A phenylalanine on a helix is the landmark of this site, and much of the binder's contact surface gathers around it. The target is an archaeal protein containing a phosphotyrosine protein phosphatase I domain, and the sequence shown may be one domain of a longer chain. Proteins of this family are known for removing phosphate groups from tyrosines. The binder is a nanobody, a single antibody domain, and both chains are numbered sequentially from their first residue.

Target: MNILFVCKWNRFRSKVAEAIFNKINKNPRYKAQSCGFLPGLEISRDIIKAAKESGFPISKKQQGIDFKLLMWSDIIVIVADDIPKEMFERIHQINSKKVIFLGIKDVFGADTEKRKNTIKLIKENMEQLIGKI

Starting binder: QVQLQESGGGLVQAGGSLRLSCAASGTIFSIYSMGWYRQAPGKERELVAGINTRGRPTYADSVKSRFTISRDNAKNTVYLQMNSLKPEDTAVYYCAALLVGPGLSLYWGQGTQVTVSS

In silico complex, binder last:
Amino acid sequence: MNILFVCKWNRFRSKVAEAIFNKINKNPRYKAQSCGFLPGLEISRDIIKAAKESGFPISKKQQGIDFKLLMWSDIIVIVADDIPKEMFERIHQINSKKVIFLGIKDVFGADTEKRKNTIKLIKENMEQLIGKI
Amino acid sequence: QVQLQESGGGLVQAGGSLRLSCAASGTIFSIYSMGWYRQAPGKERELVAGINTRGRPTYADSVKSRFTISRDNAKNTVYLQMNSLKPEDTAVYYCAALLVGPGLSLYWGQGTQVTVSS
């Protein structure tokens, strides 16, 4: 069972979702990757710091959504709130598999506390996701 | 705005081969990832093969080693070479173009029928 976490840039929300899922998931049949919908910005040091201090270190590897990831995935989790609605419809057409929406807002600037709060919210969503799958 | 036109479908005996082509117009082809989907009667459309902008392919397990996707950016064309065809490969095959970027960039061809007789 392959889970693809998607946000806009694959620099924060989807990277953190992947890291949290991998840390708390106990079922070895589930595997996770993450990607961005648009060309990504570089992952800033404040994002890496906030993730590490929250206990969920992330790598700097980024990727865009493509046919390889769509073919690999069984479940698509749209972490972000800022992907246009028509793009969700197009993702569903490309991949007829389950799509889950979390609606989590991005964090702009070097606001470490806001990033840590968002990481906590993502963690709560990953705990709920694991209980459902 | 973007037009995709498939060709090369038809009737073929089991064990035979076909080569599908998809010609693209109305866009810069080289910036698109290209894919082939198929849809058998009463089934959902499934992704069969994809090729990224750098020419790296991926395949569904059901067609791996039998099908080969390739692209020719000079001719704005993506190909699907289908070898060792089976009756279960019978479907309408659709070309798809995907660009991940600002705005929606997913386009479909009209489809080409592939029928594999036993």
């Amino acid at each position: 069972m392959n889970i693809l976490f998607v946000c806009k840039w694959n620099r924060f929300r989807s990277k953190v979702a992947e890291a949290i899922f991998n840390k708390i998931n106990k079922n070895p049949r589930y595997k996770a990757q993450s990607c961005g919908f648009l060309p990504g910005l570089e992952i800033s040091r404040d994002i890496i710091k906030a993730a590490k201090e929250s206990g969920f270190p992330i790598s700097k590897k980024q990727q865009g959504i493509d046919f390889k990831l769509l073919m690999w995935s069984d479940i698509i989790v749209i972490v972000a709130d800022d992907i246009p609605k028509e793009m969700f419809e197009r993702i569903h057409q490309i991949n007829s598999k389950k799509v889950i929406f979390l609606g989590i807002k991005d964090v702009f600037g070097a606001d470490t506390e806001k990033r840590k709060n968002t990481i906590k919210l993502i963690k709560e969503n990953m705990e709920q996701l694991i209980g459902k799958i | 705005q973007v037009q995709l036109q498939e060709s090369g479908g038809g009737l073929v005996q089991a064990g035979g081969s076909l080569r599908l082509s998809c010609a693209a117009s109305g866009t810069i082809f080289s910036i698109y990832s290209m894919g082939w989907y198929r849809q058998a009667p009463g089934k959902e459309r499934e992704l069969v093969a994809g090729i990224n902008t750098r020419g790296r392919p991926t395949y569904a397990d059901s067609v791996k080693s039998r099908f080969t996707i390739s692209r020719d950016n000079a001719k704005n064309t993506v190909y699907l070479q289908m070898n060792s065809l089976k009756p279960e490969d019978t479907a309408v095959y659709y070309c798809a173009a995907l660009l991940v970027g600002p705005g929606l960039s997913l386009y479909w061809g009209q489809g080409t029928q592939v029928t594999v007789s036993s």

Every structure and every binding effect described here is computed; nothing has been measured in a laboratory.

What does the starting binder place against this site? In the model, the landmark phenylalanine is the target's F67, and the binder meets it with S33 from CDR1, Y37 and L47 from the framework, and L98 from CDR3. Around it, the binder's T58, in CDR2, lies against the target's K68 and M71. V100, in CDR3, sits on F37 and I65; L104 covers M87 and R90; L106 rests on I94. At the edge, the framework residue E44 hydrogen-bonds to S96. The surface is thus mostly greasy, with charged residues such as D66, K68 and R90 set among the hydrophobic ones. Each round below changes the incumbent, the best design so far, which at first is the starting binder.

True or false: the L106D variant binds the target less tightly than the incumbent does.

Prediction: True; it is expected to bind less tightly. In the incumbent, the binder's L106, near the end of CDR3, lies against the target's I94, one hydrophobic side chain on another. The model finds no reliable placement for D106, so its new contacts cannot be described. A likely reason for the loss is that aspartate brings a negative charge to a spot where the neighbor is purely hydrophobic. The incumbent keeps L106.

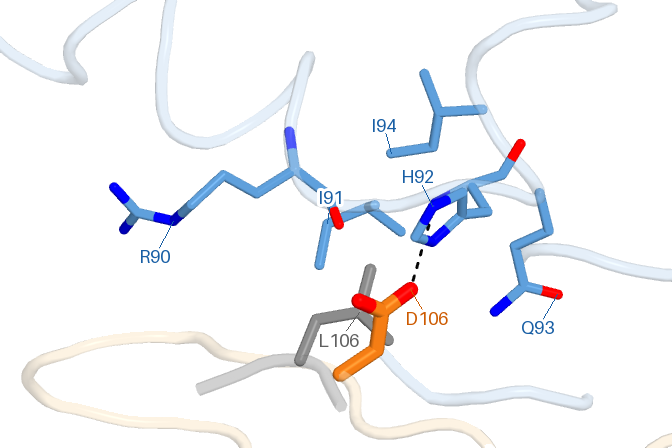
L106D in close-up, with the old side chain in gray, the new one in orange and the target's R90, I91, H92, Q93 and I94 in blue. Throughout, dashed lines are the polar contacts of just the one model drawn; the description keeps to bonds found in a majority of the models.

How does the T53S/T58D/V100L variant stack up against the incumbent on binding?

Prediction: Behind it. T53 and T58 are in CDR2, and V100 is in CDR3. Before the change, T53 has no lasting contact with the target, T58 lies on K68 and M71, and V100 covers F37 and I65. The variant's pose is too uncertain to read. Aspartate at 58 would put a charge beside hydrophobic M71, which may hurt, but three substitutions arrive together and the round cannot divide the blame. The incumbent is unchanged.

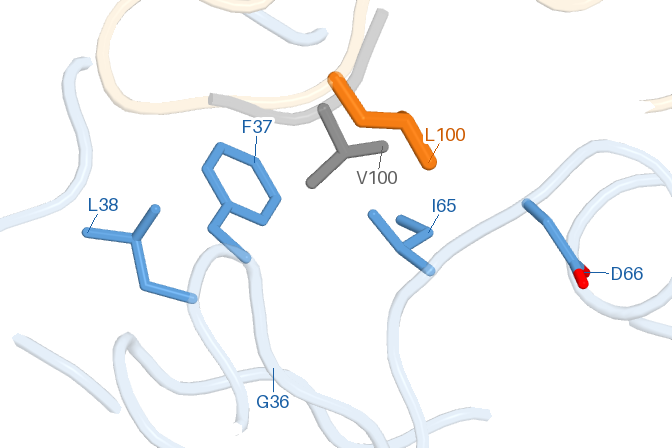
V100L in close-up, with the target's G36, F37, L38, I65 and D66.

If L106V were the only difference from the incumbent, would binding remain the same?

Prediction: No, it would increase. The binder's V106 still rests on the target's I94, just as L106 does. Valine is smaller than leucine but equally nonpolar, so the greasy contact survives. The contact itself looks the same before and after, however, and does not explain why the shorter side chain should do better. L106V is carried forward, and the design containing it becomes the incumbent.

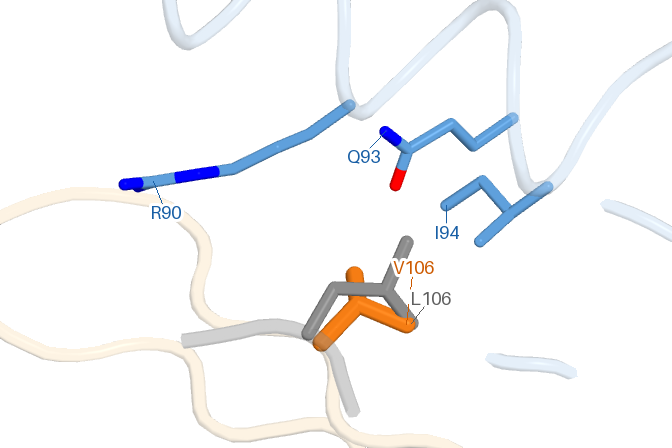
L106V in close-up, with the target's R90, Q93 and I94.

Should S33R be considered a gain-of-binding variant?

Prediction: No, it loses binding, and by a large margin. S33 is a small CDR1 residue that sits against the target's F67. No trustworthy pose emerges for R33, so where the arginine goes is unknown. The probable difficulty is bulk and charge: a long, positively charged side chain replaces a compact one right beside the aromatic ring. S33 stays in the incumbent.

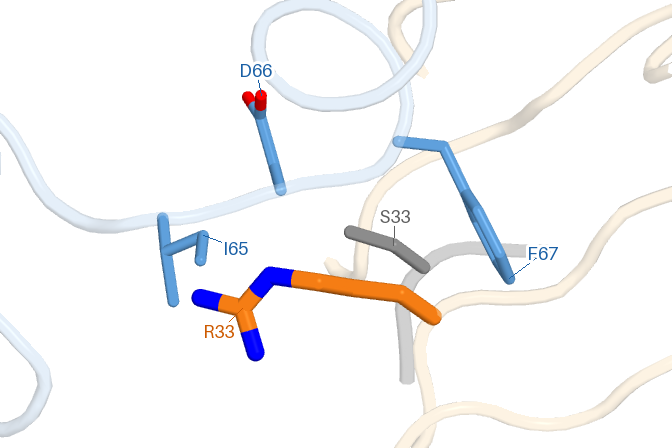
S33R in close-up, with the target's I65, D66 and F67.

True or false: the A96T variant binds the target less tightly than the incumbent does.

Prediction: False; it is expected to bind more tightly. At the start of CDR3, A96 only grazes the target's F67, whereas T96 makes a proper contact with it. Threonine is larger than alanine, which plausibly lets it cover more of the ring. Elsewhere in CDR3, the binder's L104 trades its contact with M87 for one with R90. A96T joins L106V in the new incumbent.

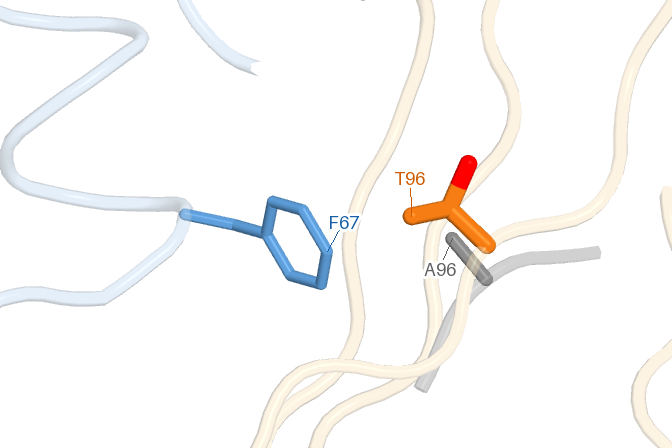
A96T in close-up, with the target's F67.

How does the V100L variant stack up against the incumbent on binding?

Prediction: Behind it. This time the substitution stands alone. V100 touches the target's F37 and I65; L100 keeps both and adds G64. Meanwhile the binder's L104 moves back from R90 to M87. On paper the leucine reaches more of the target, so the contacts do not account for the loss. The round is a reminder that an extra neighbor is no guarantee of better predicted binding. V100 remains in the incumbent.

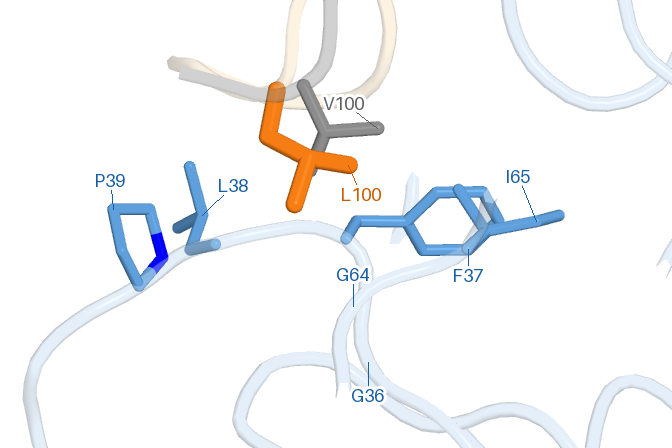
V100L in close-up, with the target's G36, F37, L38, P39, G64 and I65.

If G35W/Y59R/G101V were the only difference from the incumbent, would binding remain the same?

Prediction: No, it would decrease sharply. All three positions are at the margins of contact: G35 in CDR1 brushes the target's F67, Y59 in CDR2 brushes M71, and G101 in CDR3 skims F37, L38 and P39. The variant has no dependable pose. Both glycines give way to larger side chains, and crowding is a reasonable suspicion, but the round does not show which substitution matters. None is kept.

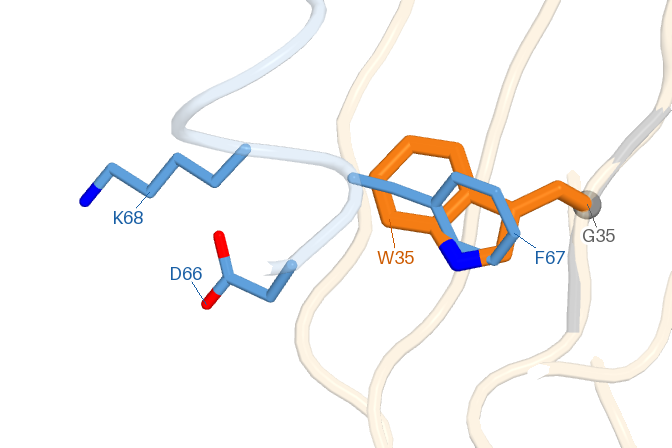
G35W in close-up, the variant laid onto the earlier design's pose, with the target's D66, F67 and K68.

Should T96S be considered a gain-of-binding variant?

Prediction: No, it loses binding, and heavily. The incumbent's T96 lies against the target's F67. Serine keeps the hydroxyl but lacks threonine's methyl group, so it probably offers the ring less nonpolar surface. That fits the earlier gain when alanine gave way to threonine here. The model gives no firm position for S96, so the inference rests on the side chains alone. T96 stays.

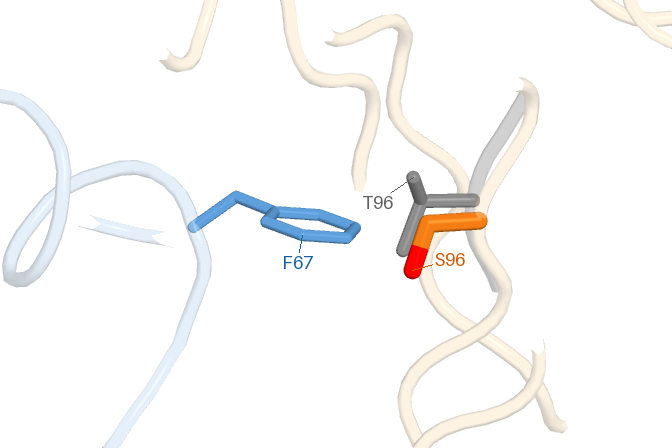
T96S in close-up, with the target's F67.

True or false: the G35V variant binds the target less tightly than the incumbent does.

Prediction: True, it binds less tightly, and the gap is large. Here position 35 changes by itself. G35 has no side chain and only just meets the target's F67. Valine is hydrophobic, which might seem to suit a phenylalanine, yet the pose becomes unreliable. The likeliest reading is that there is little room for a side chain at this point in CDR1. The glycine is retained.

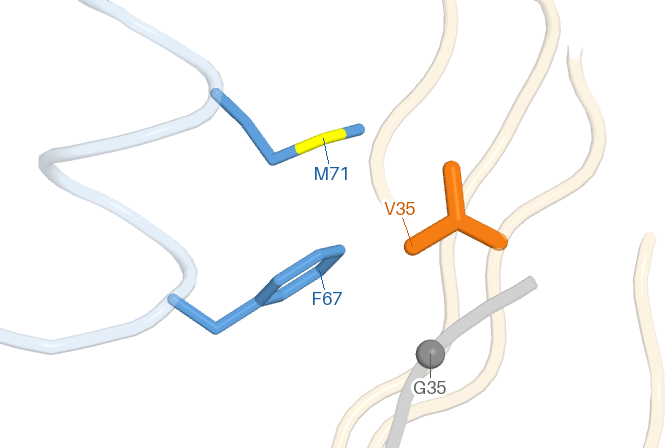
G35V in close-up, with the target's F67 and M71.

How does the G35Y/I51T/G101Q variant stack up against the incumbent on binding?

Prediction: Far behind it. G35 and the CDR2 residue I51 each make slight contact with the target's F67, while G101 grazes F37, L38 and P39. After the change, the contacts can no longer be read with confidence. Tyrosine at 35 is a prime suspect, since even the smaller valine is predicted to be costly there by itself. The shares of I51T and G101Q remain unknown. The incumbent stands.

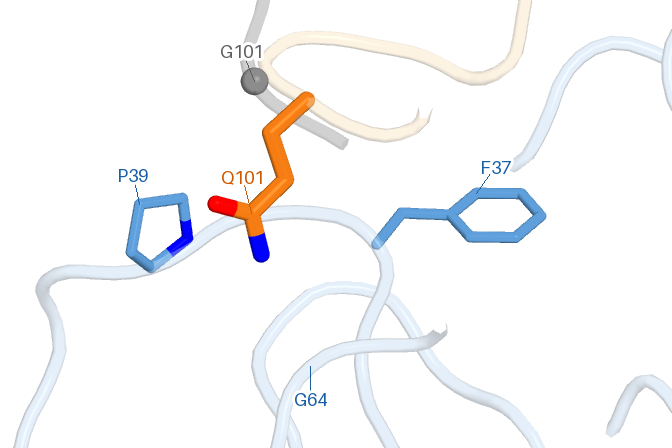
G101Q in close-up, with the target's F37, P39 and G64.

If G35R/Y59F/V100I were the only difference from the incumbent, would binding remain the same?

Prediction: No, it would decrease by a wide margin. G35 touches the target's F67 lightly, Y59 touches M71 lightly, and V100 sits firmly on F37 and I65. No contact in the variant can be trusted. Arginine at 35 again puts a large side chain where glycine sits, which may be enough to cause trouble. Y59F and V100I are mild by comparison, but the round cannot clear either of them. All three are dropped.

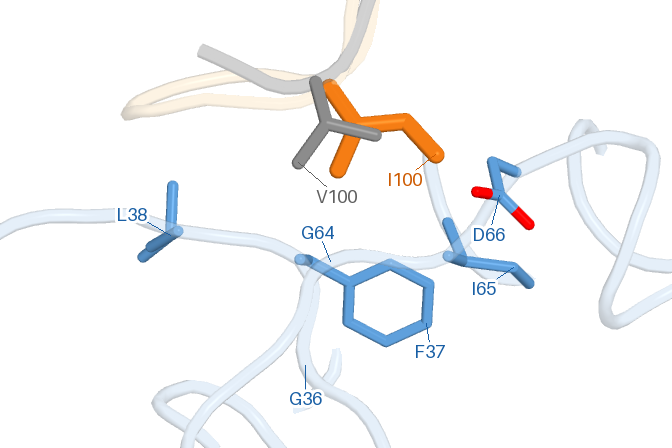
V100I in close-up, the variant laid onto the earlier design's pose, with the target's G36, F37, L38, G64, I65 and D66.

Should Y59S/L98V/G101L be considered a gain-of-binding variant?

Prediction: No, it loses binding, again by a large margin. L98, in CDR3, is the most engaged of the three, lying on the target's D66 and F67. Y59 and G101 are peripheral, near M71 and near F37, L38 and P39. The modelled pose is too vague to compare. Valine is shorter than leucine and may fill the space by F67 less well, though the other two substitutions could be just as responsible. The incumbent is unchanged.

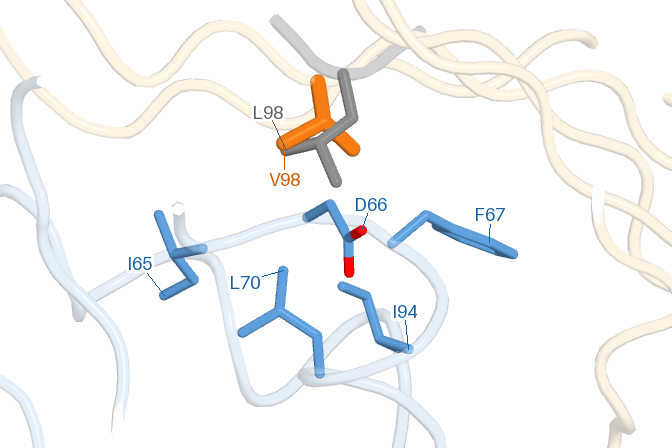
L98V in close-up, with the target's I65, D66, F67, L70 and I94.

True or false: the Y59H/V100L/S105L variant binds the target less tightly than the incumbent does.

Prediction: False; it is expected to bind more tightly. H59 grazes the target's M71 as Y59 does, and L105 grazes R90 as S105 does. L100 holds F37 and meets G64, but gives up I65. Elsewhere on the binder, E44 settles against S96 and L104 gains M87, while T58 loses a contact with F67. V100L is predicted to be harmful alone, so the benefit seems to depend on its company, but which partner matters is not isolated. All three substitutions enter the incumbent.

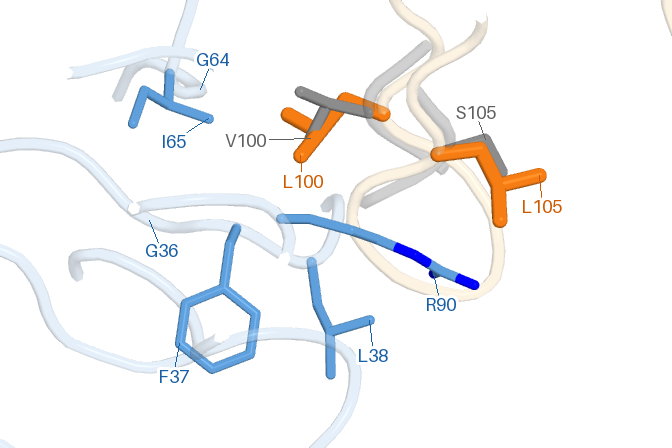
V100L and S105L in close-up, with the target's G36, F37, L38, G64, I65 and R90.

How does the P102G variant stack up against the incumbent on binding?

Prediction: Behind it. P102, in CDR3, lightly touches the target's L38. Glycine has no side chain to offer, and that touch disappears. The neighboring G103 gains a hydrogen bond from its backbone to R90, but this evidently does not make up the difference in the prediction. Losing a small nonpolar contact may be part of the cause. P102 is kept.

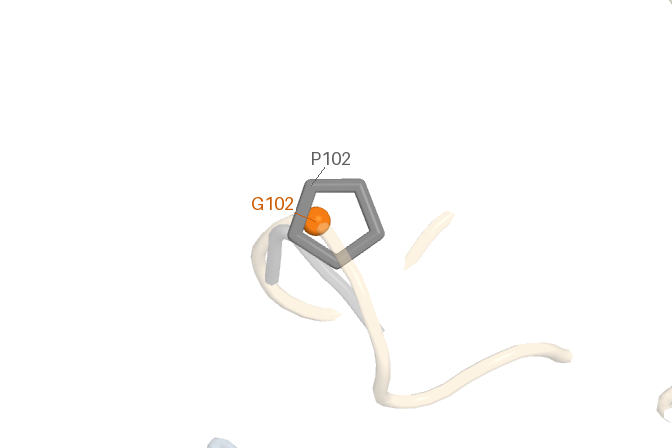
P102G in close-up, with no target residue close enough to be drawn.

If S33D/L100I/L105I were the only difference from the incumbent, would binding remain the same?

Prediction: No, it would decrease greatly. S33 lies on the target's F67, L100 on F37 and G64, and L105 just reaches R90. The variant yields no pose worth interpreting. Aspartate places a charge beside the aromatic F67, as arginine does in the earlier S33R round, and is a plausible culprit. The two isoleucines are subtler changes of shape, and their effects cannot be separated. The incumbent holds.

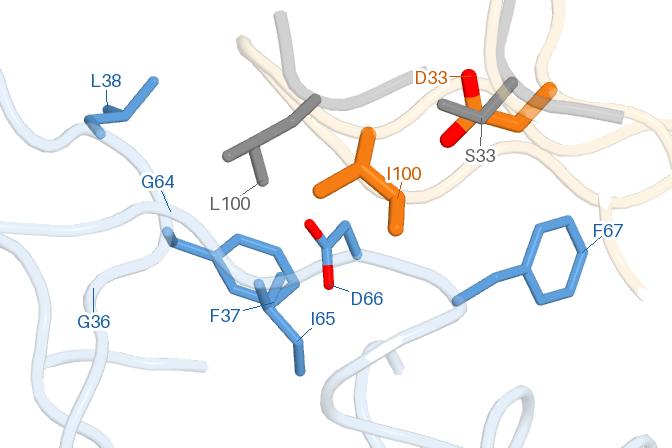
L100I and S33D in close-up, with the target's G36, F37, L38, G64, I65, D66 and F67.

Should T58I be considered a gain-of-binding variant?

Prediction: No, it loses binding, and the loss is large. Both T58 and I58 lie against the target's K68 and M71, so the list of neighbors is identical. Isoleucine is larger and lacks threonine's hydroxyl, but nothing in the contacts shows why that should cost so much. The incumbent keeps T58.

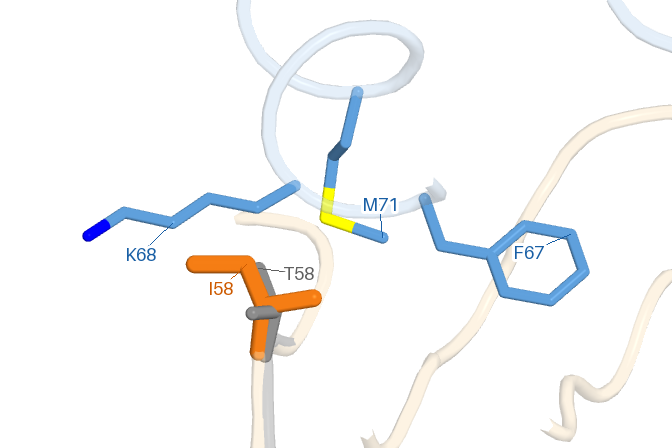
T58I in close-up, with the target's F67, K68 and M71.

Which design is the overall best? It is the one that combines L106V, A96T and Y59H/V100L/S105L, and it is predicted to bind far better than the starting binder. Its modelled interface earns moderate confidence.

Final binder: QVQLQESGGGLVQAGGSLRLSCAASGTIFSIYSMGWYRQAPGKERELVAGINTRGRPTHADSVKSRFTISRDNAKNTVYLQMNSLKPEDTAVYYCTALLLGPGLLVYWGQGTQVTVSS

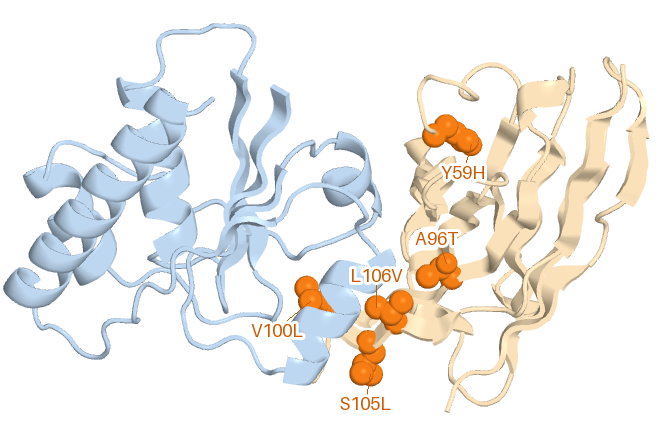
The whole final complex, with the target in pale blue, the binder in pale orange and the side chains that differ from the start as orange spheres.

What, then, does this target want from a binder?

Prediction: A snug, mostly nonpolar surface centered on the target's F67. The final binder surrounds that residue with S33, Y37, L47, T96 and L98. The predictions favor a small, uncharged residue at 33, and threonine at 96 over either alanine or serine. Position 35 is best left as glycine: valine alone is costly, and every combination with a larger residue there also fails.

Toward the target's F37 and G64, a hydrophobic residue at 100 carries the contact, but leucine helps only alongside Y59H and S105L, and both combinations containing isoleucine lose. Toward I94, position 106 favors compact, nonpolar valine and disfavors aspartate. L104 serves I65 and M87 with its side chain and R90 through a backbone hydrogen bond. Threonine at 58 suits K68 and M71 better than isoleucine does, and proline at 102 is preferred to glycine.

Framework residues matter too: in the final model, Y37 and W108 hydrogen-bond to the target's I94 backbone and Q93, while L47 covers F67, L70 and M71. None of these three is varied, so their importance is inferred from contacts alone. The same caution applies to L98 and G101, which change only in losing combinations. Above all, the predictions advise against putting charge or bulk beside F67, and against judging a substitution by its contacts alone.